Design review of a minibinder against 3-isopropylmalate dehydratase

Target, from Burkholderiales: MKAVIAEVQGRAAVMQRDDIDTDAIFPGRFLRLVQRTGMGAHLFADWLAEGRPEVAFMADATPPRMVVALQNFGCGSSREHAVWALSDYGIKAVIALSFGDIFRNNCVKNGVVAAIVTPDDHARLLRALAADKDAPLHLRVAGRTLQLPDGGTMPIVLADGHAEQLLSAEDEVDRTLAHDAALRAYEERVQREQPWLASMG

Starting binder, 75 residues: SNHMKEYKKLKKFLKKDIKEYHKTAKKIESEEERELYFYIVLRELLIKTQSAKNEGKITAKQRDKLFKMVREELK

The two are predicted to dock like this:
């Protein structure tokens, strides 16, 4: 009975770019590395090094709980590592105009909310965040709502079955065990071969 | 001003951290692990710089100059 995602509360970072693909989220050259400590360190690695404004939020000491994006967030390959990187970094919800289908399913399997809002509500959300980037939002899965800092709400759209799956712990146990095994294998390898990486935390 | 004094102090600390990064990175044999180390340190130094701006110790222009310096010199 672990990791029921009924609500997500916190600030959101805005990524004003269409077609943020899974390779941008988690570069493919890292796929063969299984890393407990480094999962979030790969998040948008190339964009961070390039200094892209879409990832300026990554220089903040406290990560956002949510990302607000545009069209086709998570398009491209079926790379589940992109969702692992988001989750490990601390992002538990993405609010967008649309998603890559496989990415959206991978989000729910890993306890990350992938929520669609209308274009009008999206514009309203951007205006609220432009007024105060640290303003907390409150996403509720059962009610399918996003609450803005002024107390106003907007509906969110979840794919069929996703709310039920996010509110259930059954599949979380199986995914958690698989993830823990891979993480343990990586930690054992690093401790044996490269102990300096294990201390970077 | 206070901003210039804090900027020079932070720049000195960042340059020291970059130097230590290069010393450690030379010891890492795996290219993939060296890349991981690079991104961890990059974000760490950007966070230190942004935090100084958020605390009012440096200006946004000074932060941007240090961001550029960190990205250029860490590579």

The site on this dehydratase runs from R29, F30, R32 and L33, across a helical stretch bearing A41, H42, A45, L48 and A49, to M58, A59, A61 and Y89. The binder lays its second helix along this surface and adds R71 from its third. All structures and outcomes here are computed predictions, untested by experiment. Each step is compared with the parent sequence, the best design up to that point.

Step 1. L46F changes a leucine in the binder's second helix that rests against target L48. The binder with L46F is predicted to be a far weaker hit than the parent sequence. No reliable bound arrangement emerges, perhaps because the ring is too bulky here.

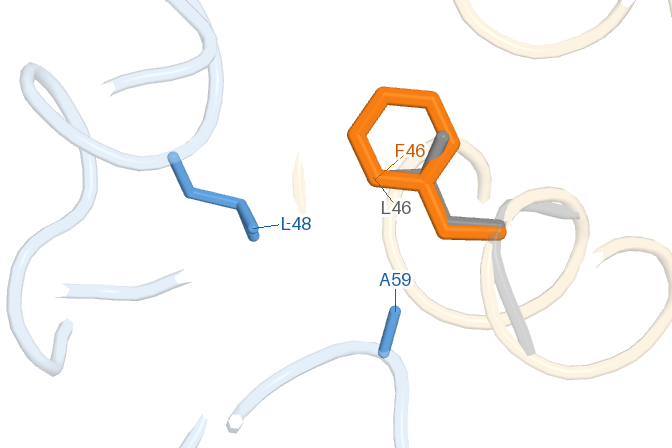
L46F overlaid on the parent's pose near target L48 and A59, with the old side chain gray, the new one orange and target residues blue. Throughout, dashed lines are the polar contacts of just the one model drawn; a bond that most other predictions lack is treated as absent in the text.

Step 2. L36E puts an acid in the second helix where leucine touches target A41 and H42. Once it is introduced, the modelled interaction weakens sharply. The binder's placement becomes uncertain, and partly burying a charge is a plausible cause.

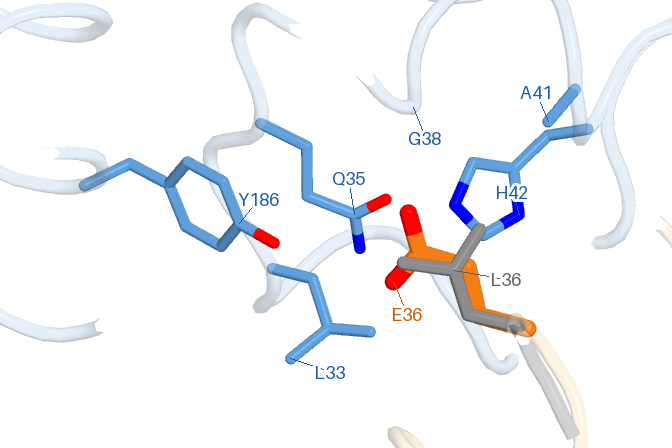
L36E overlaid on the parent's pose, with target L33, A41 and H42.

Step 3. Y37W enlarges a second-helix residue with no consistent target contact. In this variant, predicted recognition of the target is about equal to that of the parent sequence, which is kept. Tryptophan also finds no lasting partner, and binder E32 loses its contact with target L33 at little apparent cost.

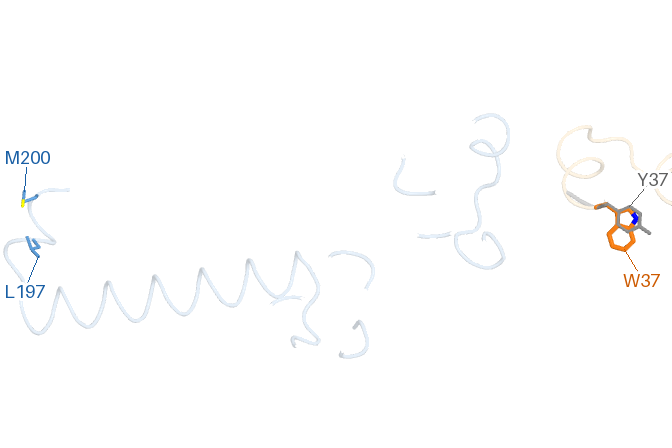
Y37W, with target L197 and M200.

Step 4. L36T replaces the leucine against target A41 and H42 with a smaller, polar residue. This binder is a stronger predicted hit and becomes the parent sequence. T36 touches only H42, and binder Y39 loses its hydrogen bond to target D46. These losses do not explain the gain, though a small hydroxyl side chain may suit the neighboring histidine.

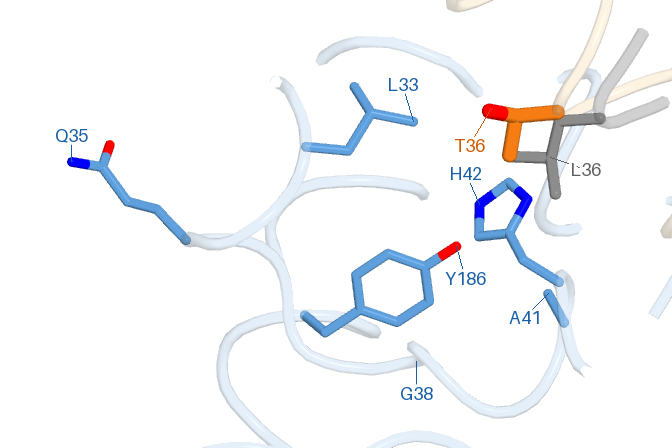
L36T, with target L33, A41 and H42.

Step 5. E32D shortens the second-helix acid that forms a salt bridge with target R32. Once it is introduced, the computed interaction strengthens, and the mutation is carried forward. D32 holds the bridge while lying against target R32 and L33, so the shorter side chain probably fits this loop more snugly.

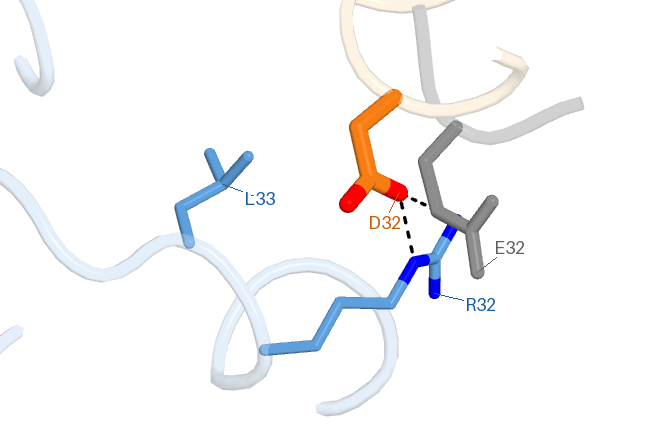
E32D, with target R32 and L33.

Step 6. Y39R replaces a second-helix tyrosine that hydrogen-bonds to target R29 and sits against F30 and A45. In this variant, predicted recognition is far poorer than in the parent sequence. The model cannot settle on a complex. Arginine likely sacrifices the ring's packing while bringing positive charge close to R29.

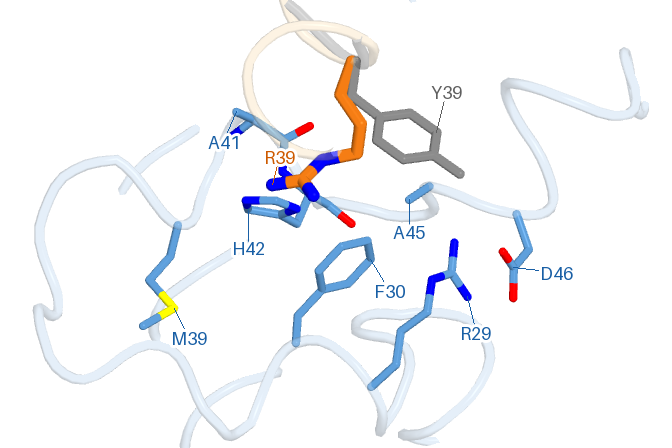
Y39R overlaid on the parent's pose, with target R29, F30, A45 and D46.

Step 7. L46H swaps the leucine on target L48 for a polar ring. The binder with L46H is predicted to be a much weaker hit. H46 only grazes target A59, and binder R71 loses its hydrogen bond to the L48 backbone while settling against A49. Histidine seems a poor substitute for leucine's nonpolar surface.

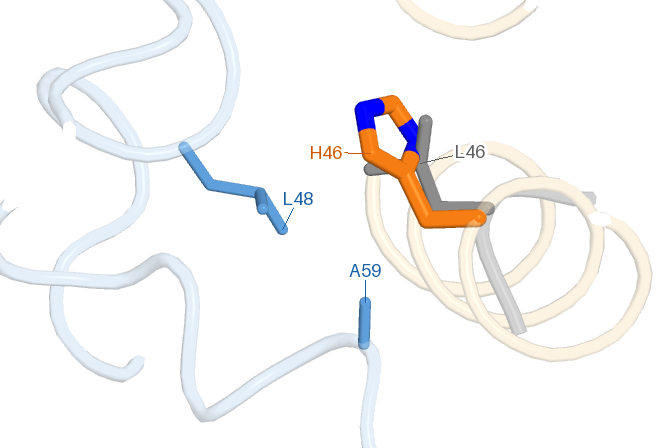
L46H, with target L48 and A59.

Step 8. T36H replaces a threonine that, in the current parent sequence, both touches and hydrogen-bonds to target H42. Once it is introduced, the modelled interaction weakens greatly. There is no trustworthy pose to inspect, but a rigid ring may crowd H42 where threonine or leucine can fit.

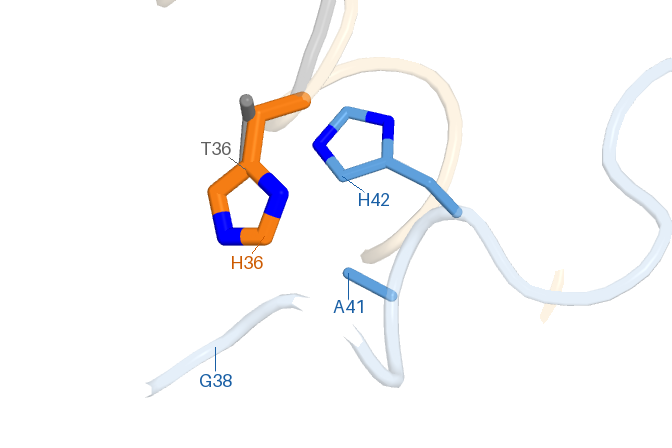
T36H overlaid on the parent's pose, with target G38, A41 and H42.

Step 9. R43V removes a second-helix arginine that lies against target L48 and Y89 and hydrogen-bonds to the latter. In this variant, computed recognition is far poorer, with no well-defined binding mode. Valine presumably cannot reach Y89, and its side chain offers no hydrogen bond.

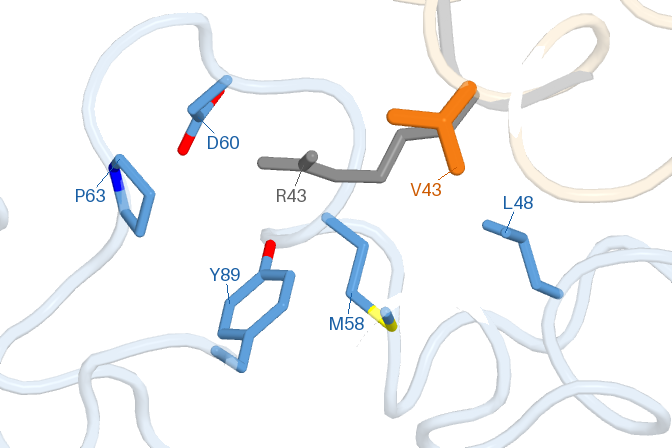
R43V overlaid on the parent's pose, with target L48, M58 and Y89.

Step 10. R71L changes the third-helix arginine that hydrogen-bonds to the backbone of target L48 and A49 and touches G51. This binder is a far weaker predicted hit and cannot be placed reliably. Backbone carbonyls near a helix end welcome a positively charged donor, which likely explains why leucine cannot stand in.

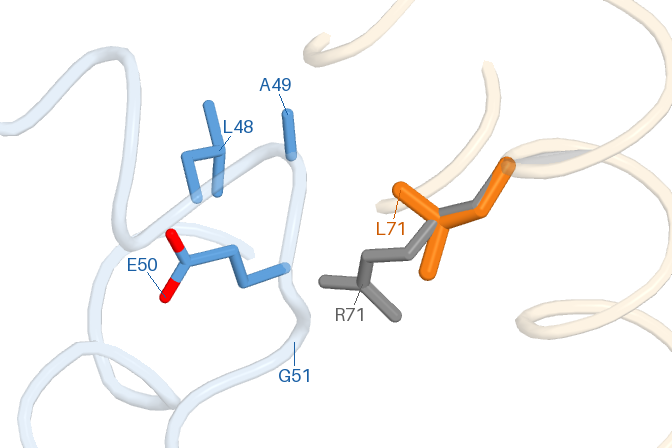
R71L overlaid on the parent's pose, with target L48, A49, E50 and G51.

Step 11. L46F again replaces the leucine on target L48, now in a binder carrying L36T+E32D. Once it is introduced, the predicted interaction weakens severely. The complex is again uncertain, suggesting that changes further along the helix make no room for this ring.

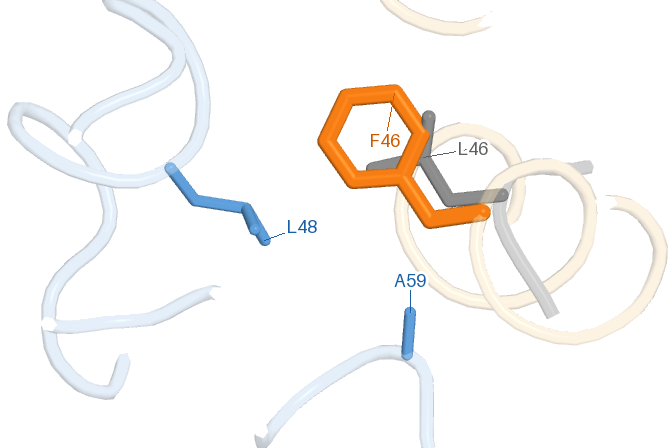
L46F, with target L48 and A59.

Step 12. L46W puts the largest aromatic side chain at the same contact with target L48. In this variant, modelled recognition is much poorer than in the parent sequence, and no dependable pose results. Polar and nonpolar rings both fare badly here, so leucine's shape probably matters along with its hydrophobicity.

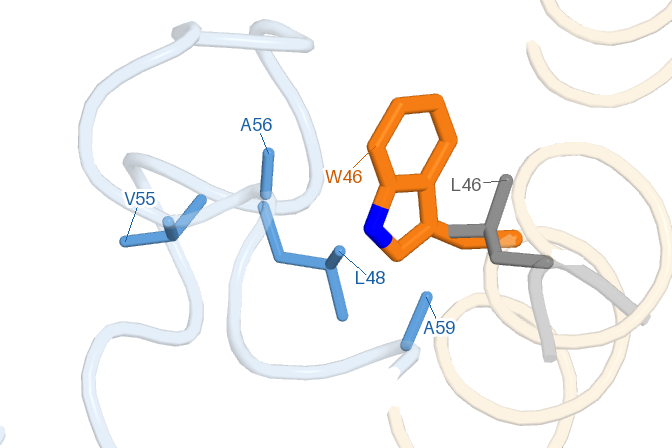
L46W overlaid on the parent's pose, with target L48, V55, A56 and A59.

Step 13. Y39F removes the hydroxyl from the tyrosine that bonds to target R29 and contacts F30 and A45. The binder with Y39F is predicted to be a comparable hit, and the parent sequence stays. F39 loses the hydrogen bond but keeps both packing partners. Taken with Y39R, this suggests that the ring matters more than its hydroxyl.

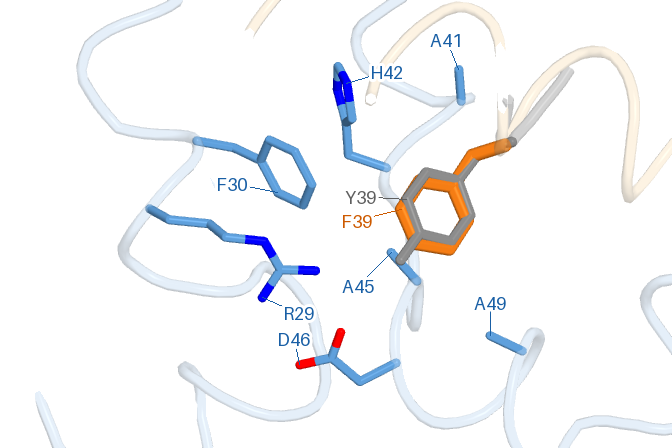
Y39F, with target R29, F30, A45 and D46.

Step 14. R43G deletes the side chain that meets target L48 and hydrogen-bonds to Y89. Once it is introduced, the computed interaction weakens drastically, leaving the binder's position unresolved. Besides giving up those contacts, glycine may destabilize the helix.

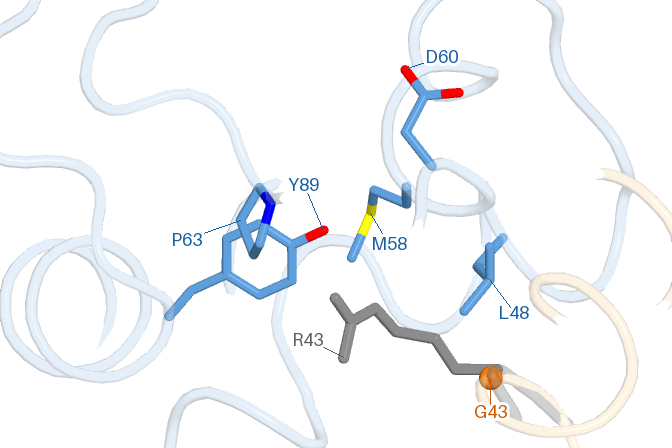
R43G overlaid on the parent's pose, with target L48, M58 and Y89.

Step 15. F13E places an acid in the binder's first helix, where phenylalanine has no regular contact with the target. In this variant, predicted recognition improves, and it becomes the parent sequence. E13 makes no consistent contact either, so the interface does not explain the result. Glutamate might help by pairing with the lysines of its own helix.

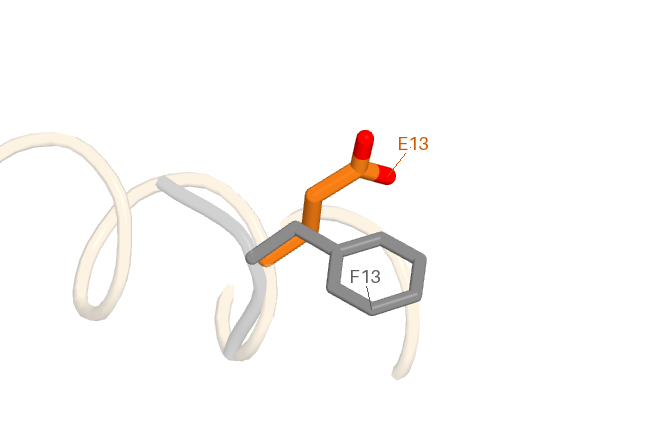
F13E, with no target residue near enough to be drawn.

Step 16. K75R changes the binder's last residue, a loop lysine without a stable target partner. This binder is a comparable predicted hit to the parent sequence, and the mutation is not retained. R75 just brushes target A49, and binder E35 gains packing against target R29, both apparently too marginal to matter.

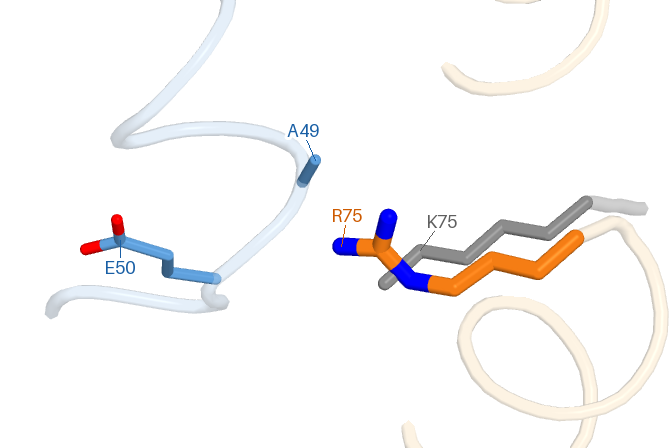
K75R, with target A49 and E50.

Step 17. R43A truncates the arginine that now rests on target Y89 and hydrogen-bonds to both Y89 and the M58 backbone. Once it is introduced, the modelled interaction weakens steeply, with no credible bound pose. Alanine favors helices, so the common cause with valine and glycine is probably the loss of arginine's reach and hydrogen bonds.

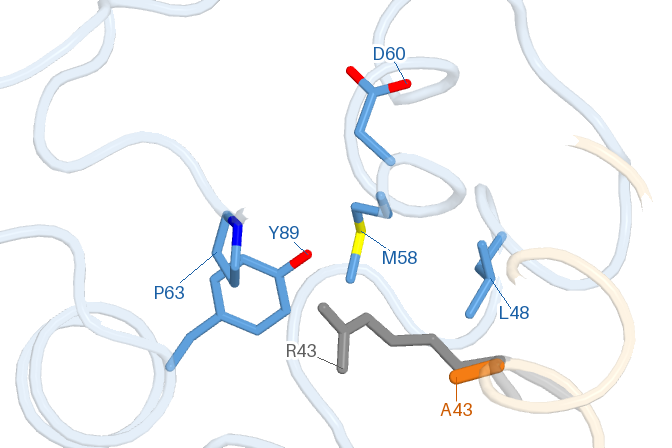
R43A overlaid on the parent's pose, with target L48, M58 and Y89.

The best design in the series carries F13E+E32D+T36 in place of L36, that is, F13E+E32D+L36T. It ranks far above the start in the predictions, and its interface is modelled with confidence.

Final binder: SNHMKEYKKLKKELKKDIKEYHKTAKKIESEDERETYFYIVLRELLIKTQSAKNEGKITAKQRDKLFKMVREELK

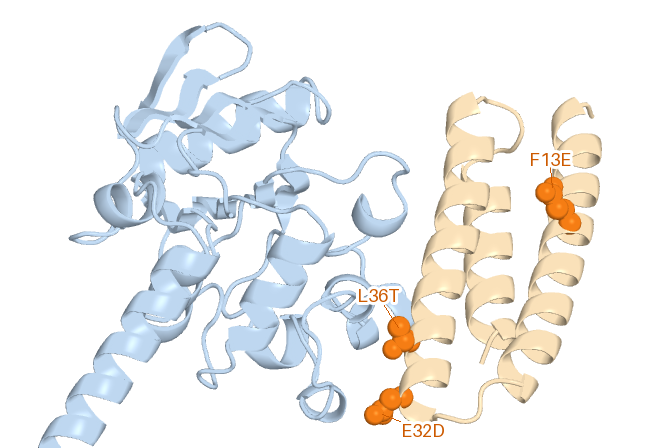
The whole final complex, with the target pale blue, the binder pale orange and side chains that differ from the start as orange spheres.

The predictions favor a binder whose second helix spans the site. They prefer a short acid at binder position 32, against target R32 and L33, and a small hydroxyl residue at 36, beside target H42. Position 39 wants an aromatic ring over target F30 and A45, with tyrosine and phenylalanine about equal, and 46 wants leucine on target L48. Arginine is favored at 43, reaching target Y89 and the M58 backbone, and at 71, bonding to the backbone of target L48 and A49. Away from the site, glutamate is preferred to phenylalanine at 13.

Binder E35 adds a salt bridge to target R29, while binder I40, L42, I47 and Q50 cover the site's alanine-rich surface, though none of these positions is varied here. The predictions argue against glutamate or histidine at 36, arginine at 39, short side chains at 43, rings at 46 and leucine at 71.